# Shaping a minibinder against PssE

The target is PssE from Altererythrobacter, possibly a single domain of it. The site is largely helical, with hydrophobic patches bordered by basic side chains. The binder is a helical protein of 63 residues.

Target sequence: MILVTVGTQLPFDRLVQAMDAIQPGLGIEVIAQNWTGSYQPQNIAVQERFGPAEFEQLARHAALIVAHAGIGSVLTARRLGKPIVLMPRTAGFGEHRSDHQLATARKLVGKPGVFIAMDEAELPGAIAKGLAAGDISTAENRGARQLVDAVAEFIHEGGTR

Starting binder: MTKKEKLMLKRLRSFEKLAEENGGKLSKEDEKRFRDLRNKVFKYVDEQGSDEFFEEVFRFFNQ

At the start, binder Phe42, Phe54, Phe58 and Phe61 cover the surface around target Ile71 and Leu75, while binder Glu31 and Phe34 reach target Val151.

All structures and outcomes here come from computed predictions, not measurements. Each variant is compared with the working design, the best so far, and replaces it only by improving on it.

## Asp46Ser

Problem: Does Asp46Ser in the binder's second helix improve predicted binding?

Solution: No, it makes it far worse. Asp46 lies against target Gly70 and hydrogen-bonds to the Ile71 backbone, whereas serine only grazes target His96 and His100. Serine is probably too short, and lacks the charge, to replace a carboxylate at the start of a target helix.

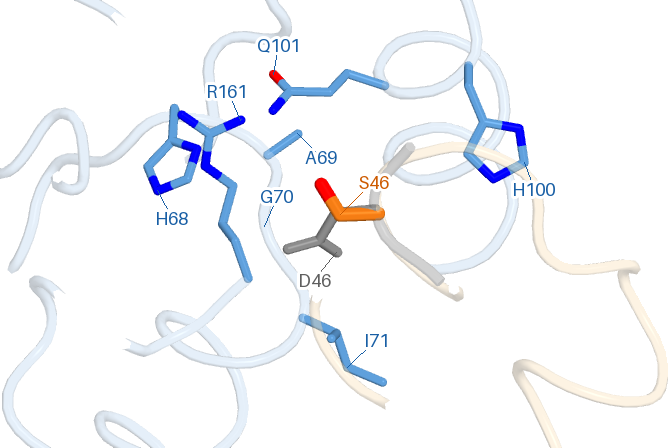
Asp46Ser near target Gly70, Ile71 and His100, with the old side chain gray, the new one orange and target residues blue. Each close-up shows one of several predicted models, with close polar atoms joined by dashes; a bond that most other predictions lack is treated as absent in the text.

## Phe42Ala/Gly49Arg

Problem: Would Phe42Ala/Gly49Arg be a predicted gain or loss?

Solution: A large loss, with no reliable placement of the binder. Phe42 covers target Ile71, Gly72 and Leu75, and the backbone of loop residue Gly49 bonds to target His100. Removing the ring or crowding the loop could each be responsible.

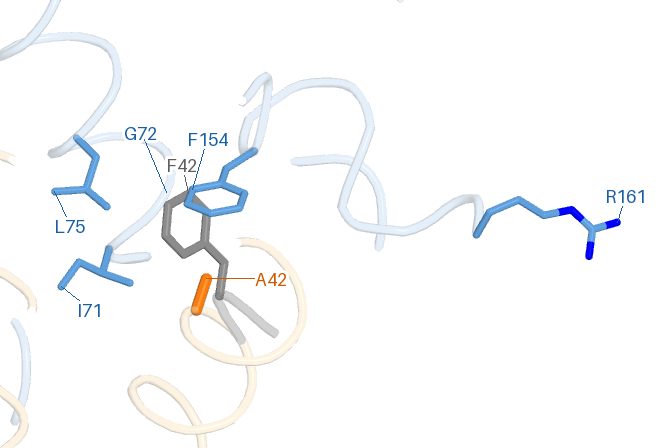
Phe42Ala beside target Ile71, Gly72 and Leu75.

## Phe58Tyr

Problem: Hypothetically, would Phe58Tyr in the third helix make modelled binding worse or better?

Solution: Neither. Tyrosine keeps contact with target Leu75, Leu108 and Lys111 and hydrogen-bonds to Arg78, but leaves Ile71 and Val74. The polar gain may offset the lost packing. Phe58 stays for now.

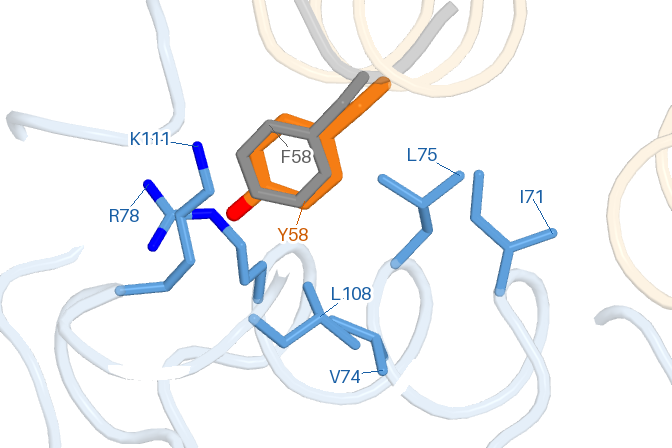
Phe58Tyr among target Ile71, Leu75, Arg78 and Lys111.

## Lys28Arg

Problem: Is Lys28Arg in the second helix expected to make the binder stick better?

Solution: No, predicted binding stays roughly level, although the pose shifts. Neither side chain touches the target consistently, and the charge is unchanged. Lys28 remains.

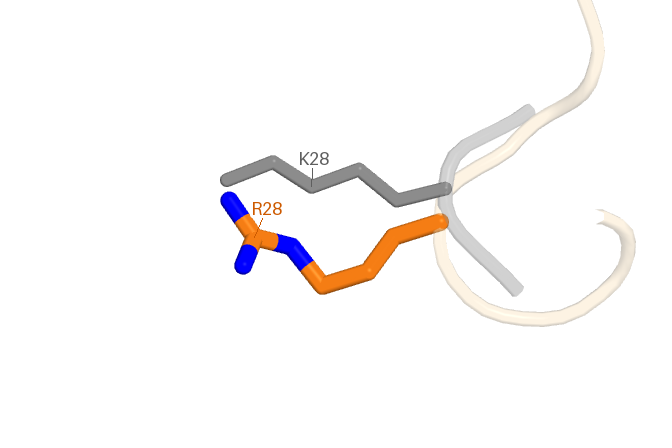
Lys28Arg, with no target residue close enough to draw.

## Phe42Tyr

Problem: Is Phe42Tyr a gain or a loss in the model?

Solution: Neither one. Tyrosine preserves the packing on target Ile71, Gly72 and Leu75 and also reaches Ile155. The shared aromatic ring seems to be what matters, and Phe42 is kept.

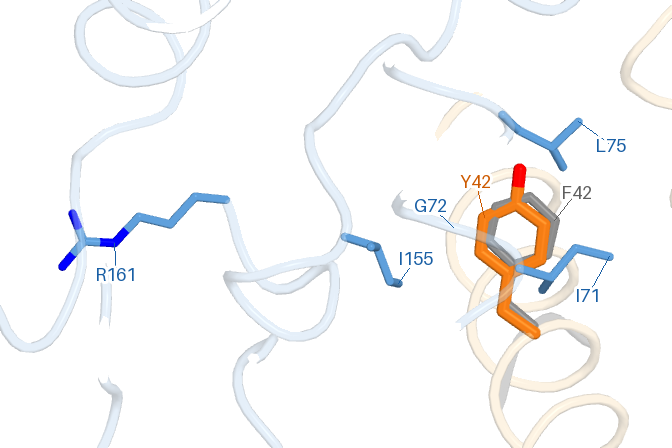
Phe42Tyr with target Ile71, Gly72, Leu75 and Ile155.

## Val45Ala/Phe58Tyr

Problem: Would Val45Ala/Phe58Tyr leave predicted binding worse or better?

Solution: Better, and this becomes the working design. Val45, in the second helix, touches target Ile71 and His100; alanine only brushes Lys107. The binder shifts: its Asp46 settles against target Ile71, and its Glu55 forms a salt bridge with target Lys111. Since Phe58Tyr alone is neutral, the smaller residue 45 probably permits this seating, alone or together with tyrosine.

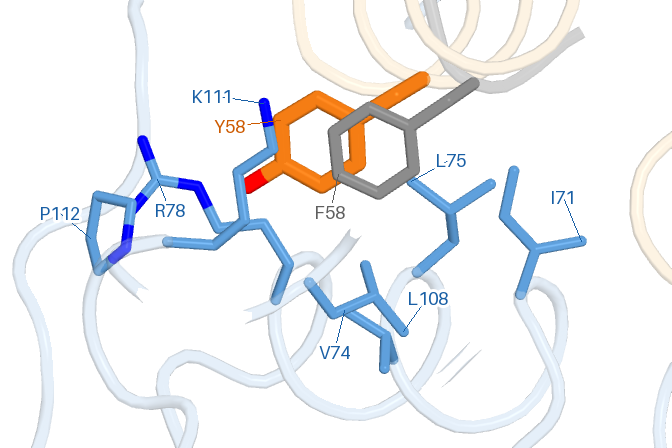
Phe58Tyr near target Leu75, Arg78, Leu108 and Lys111.

## Gly49Leu/Phe61Val

Problem: Does Gly49Leu/Phe61Val strengthen computed binding?

Solution: No, it weakens it sharply, leaving the docking uncertain. Gly49 now scarcely meets target Lys107, while Phe61 in the third helix rests on target Leu75 and Val148. Valine may be too short to span them, or the loop may need glycine's flexibility.

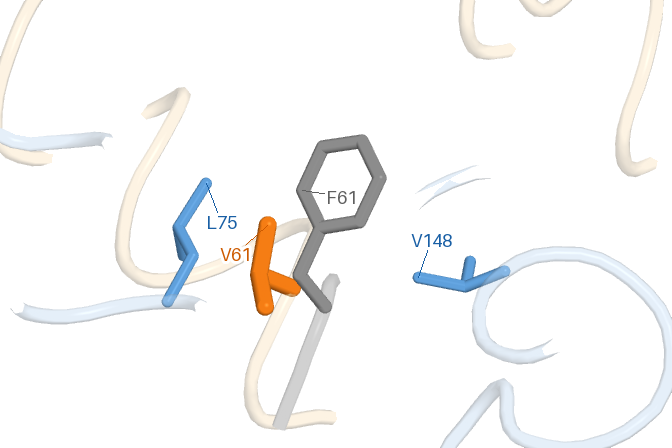
Phe61Val with target Leu75 and Val148.

## Arg38Leu

Problem: Would Arg38Leu in the second helix bring a predicted gain or loss?

Solution: A loss. Arg38 hydrogen-bonds to the backbone of target Val151 and lies against Ile155. Leucine offers only packing on Val151, which apparently cannot replace arginine's reach and hydrogen-bonding tip.

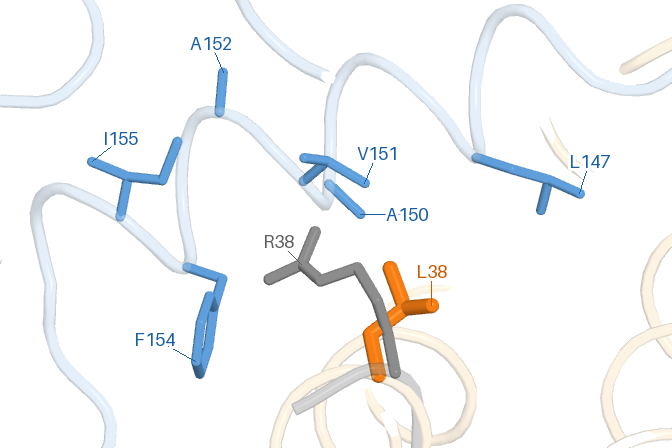
Arg38Leu beside target Val151 and Ile155.

## Arg38Lys/Phe61Tyr

Problem: Should we expect worse or better binding from Arg38Lys/Phe61Tyr?

Solution: Far worse, by prediction. Lysine loses arginine's hold on target Val151 and Ile155, Tyr61 keeps target Leu75 but loses Val148, and the pose moves. Positive charge alone seems insufficient at position 38, though either replacement could drive the decline.

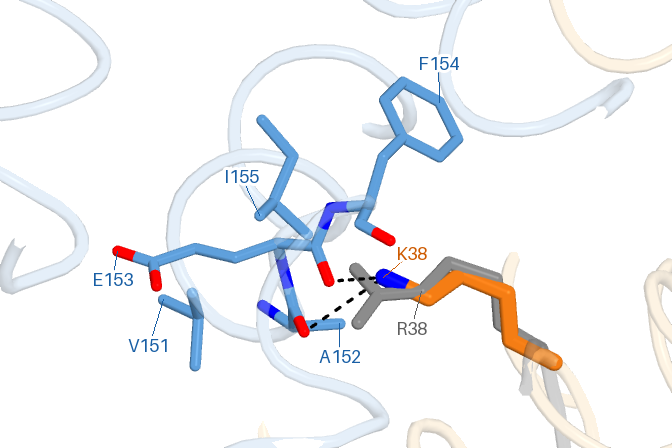
Arg38Lys near target Val151, Phe154 and Ile155.

## Asp51Leu

Problem: Does Asp51Leu in the third helix tighten modelled binding?

Solution: No, it weakens it. A salt bridge with target Lys107 gives way to packing on Ala103, and binder Phe54 also loses Lys107. Despite new binder backbone bonds to target His100, this basic edge appears to prefer an acid.

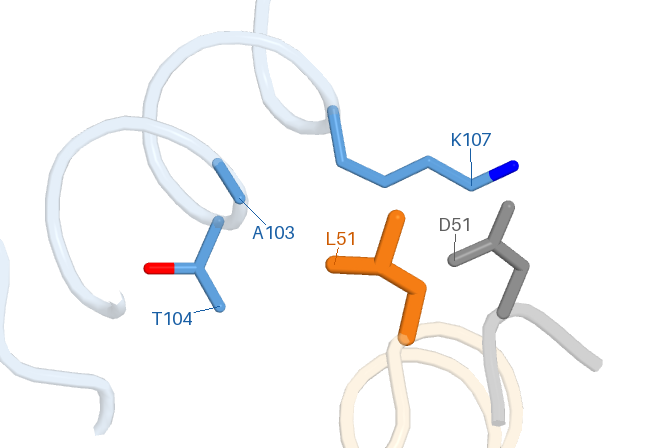
Asp51Leu with target Ala103, Thr104 and Lys107.

## Asn62Thr

Problem: Is Asn62Thr, near the binder's C-terminus, a computed gain or loss?

Solution: A gain, and Thr62 joins the working design. Asparagine both hydrogen-bonds to and leans on target Arg78; threonine keeps only the packing. The contacts do not explain the improvement.

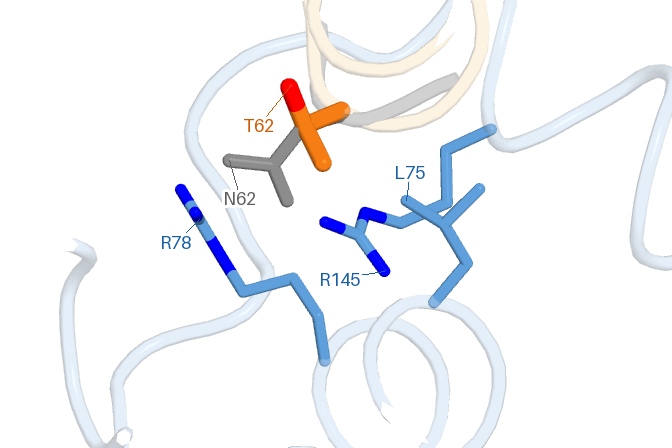
Asn62Thr near target Leu75, Arg78 and Arg145.

## Tyr58Gly/Gln63Tyr

Problem: Hypothetically, is predicted binding worse or better with Tyr58Gly/Gln63Tyr?

Solution: Much worse, and no dependable complex emerges. Tyr58 now packs against target Leu75 and Lys111 and bonds to Arg78, whereas terminal Gln63 just skims target Ala144. Glycine removes the ring and tends to destabilize helices, making it the likelier, though unproven, cause.

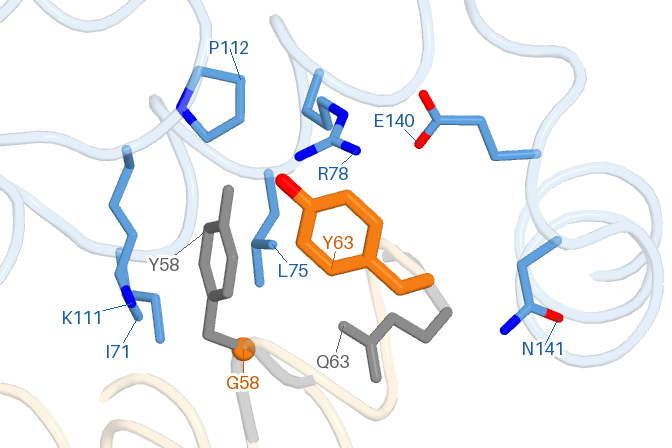
Tyr58Gly/Gln63Tyr laid onto the earlier design's pose, with target Leu75, Arg78, Lys111 and Glu140.

## Phe34Leu/Phe60Arg

Problem: Does Phe34Leu/Phe60Arg help the binder stick in the model?

Solution: No, predicted binding worsens and the pose shifts. Phe34 in the second helix covers target Leu147 and Val151, and Phe60 in the third lightly touches Leu147. Neither new side chain holds a contact, so the pair probably uncovers this hydrophobic patch.

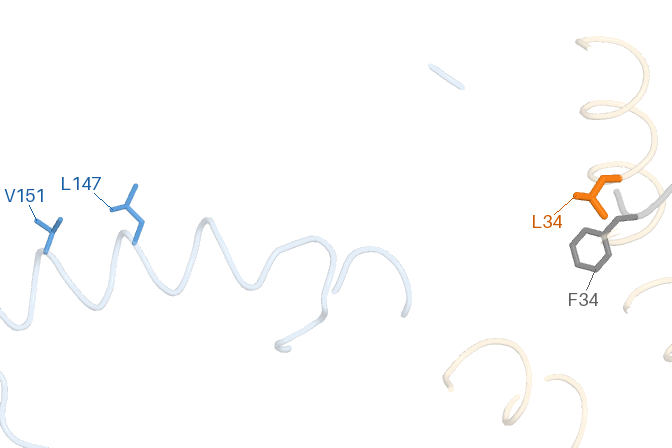
Phe34Leu beside target Leu147 and Val151.

## Lys28Arg on the current working design

Problem: Would Lys28Arg now be a predicted gain or loss?

Solution: Neither one. Binder Glu31 picks up contact with target Val151, but residue 28 again has no lasting partner as either lysine or arginine. Lysine stays.

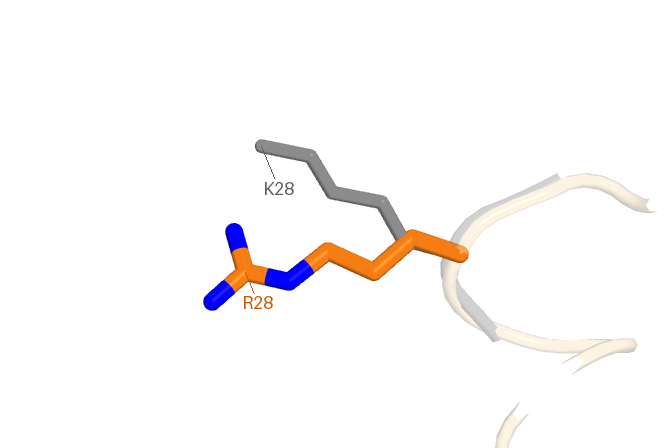
Lys28Arg, with no target residue within drawing distance.

## Phe54Trp/Tyr58Gln

Problem: Would Phe54Trp/Tyr58Gln make computed binding worse or better?

Solution: Far worse. In the third helix, Trp54 retains target Ile71, Thr104 and Leu108 and exchanges Lys107 for Val74. Gln58 keeps only target Leu75, losing Arg78 and Lys111, and binder Asp46 stops packing on target Ile71. Tryptophan's bulk and the missing ring at 58 may both contribute.

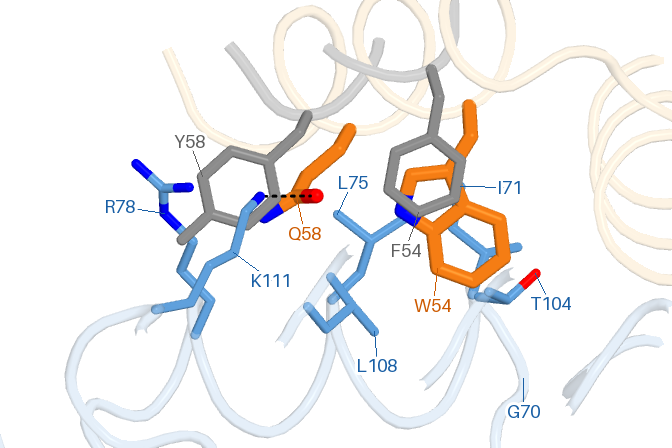
Phe54Trp/Tyr58Gln among target Ile71, Leu75, Arg78, Thr104 and Leu108.

## Glu31Gln/Tyr58Arg

Problem: Is Glu31Gln/Tyr58Arg predicted to improve binding?

Solution: No, it brings a steep predicted decline and a shifted pose. Residue 31, in the second helix, goes from grazing target Ala150 to packing on Phe154. Arg58, however, trades tyrosine's contacts for a positive charge close to target Arg78 and Lys111, so repulsion is a plausible cause.

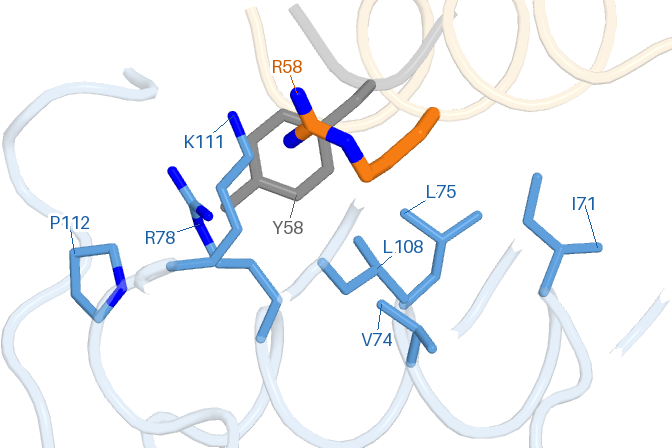
Tyr58Arg near target Leu75, Arg78 and Lys111.

## Glu31Val/Arg35Ile

Problem: Would Glu31Val/Arg35Ile be a modelled gain or loss?

Solution: A gain, and both are carried forward. Glu31 hardly touches the target and Arg35 has no stable contact, but Val31 and Ile35, a helical turn apart, both pack on target Val151 and Phe154. Binder Lys28 also reaches target Phe154, and binder Phe15 and Ala19 meet target Leu147. Nonpolar side chains appear to suit this surface, though their separate shares are unknown.

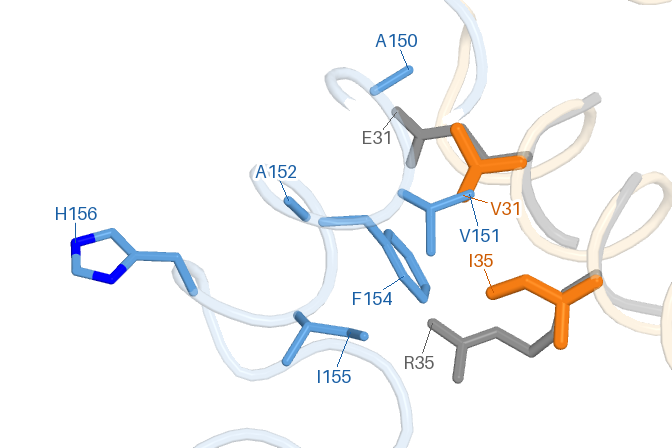
Glu31Val/Arg35Ile with target Ala150, Val151 and Phe154.

## The resulting design

The best design carries Glu31Val/Arg35Ile/Val45Ala/Phe58Tyr/Asn62Thr. Its predicted binding is far better than that of the starting binder, and its interface is modelled with confidence.

Final binder: MTKKEKLMLKRLRSFEKLAEENGGKLSKEDVKRFIDLRNKVFKYADEQGSDEFFEEVYRFFTQ

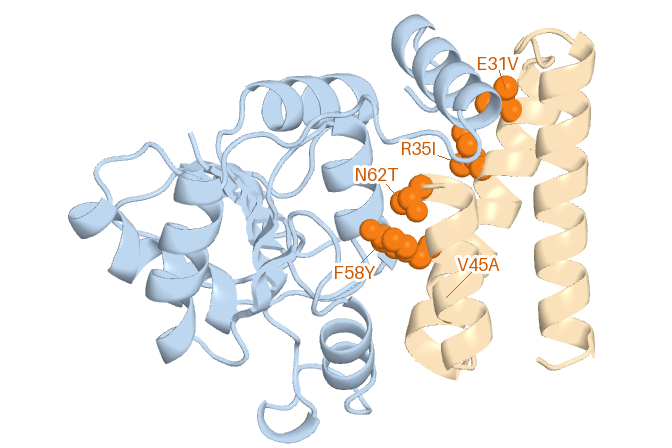
The final complex, with the target pale blue, the binder pale orange and side chains that differ from the start as orange spheres.

## What PssE wants from a binder

The predictions favor aromatic cover around target Ile71 and Leu75: phenylalanine or tyrosine at binder positions 42 and 58, with Phe54 and Phe61 alongside. They also favor nonpolar cover of target Leu147, Val151 and Phe154, supplied by binder Val31, Phe34 and Ile35.

The preferred polar contacts are binder Asp46 to the target Ile71 backbone and binder Asp51 to target Lys107, with arginine retained at binder position 38. Binder Glu55 also pairs with target Lys111, though it is not varied. Threonine is favored at binder position 62, and alanine at 45 in company with Tyr58.

The predictions argue against removing those acids at 46 and 51 or the arginine at 38. On the evidence of paired replacements only, they also discourage losing the interface rings, replacing binder Gly49 with a bulky residue, or placing positive charge beside target Arg78 and Lys111.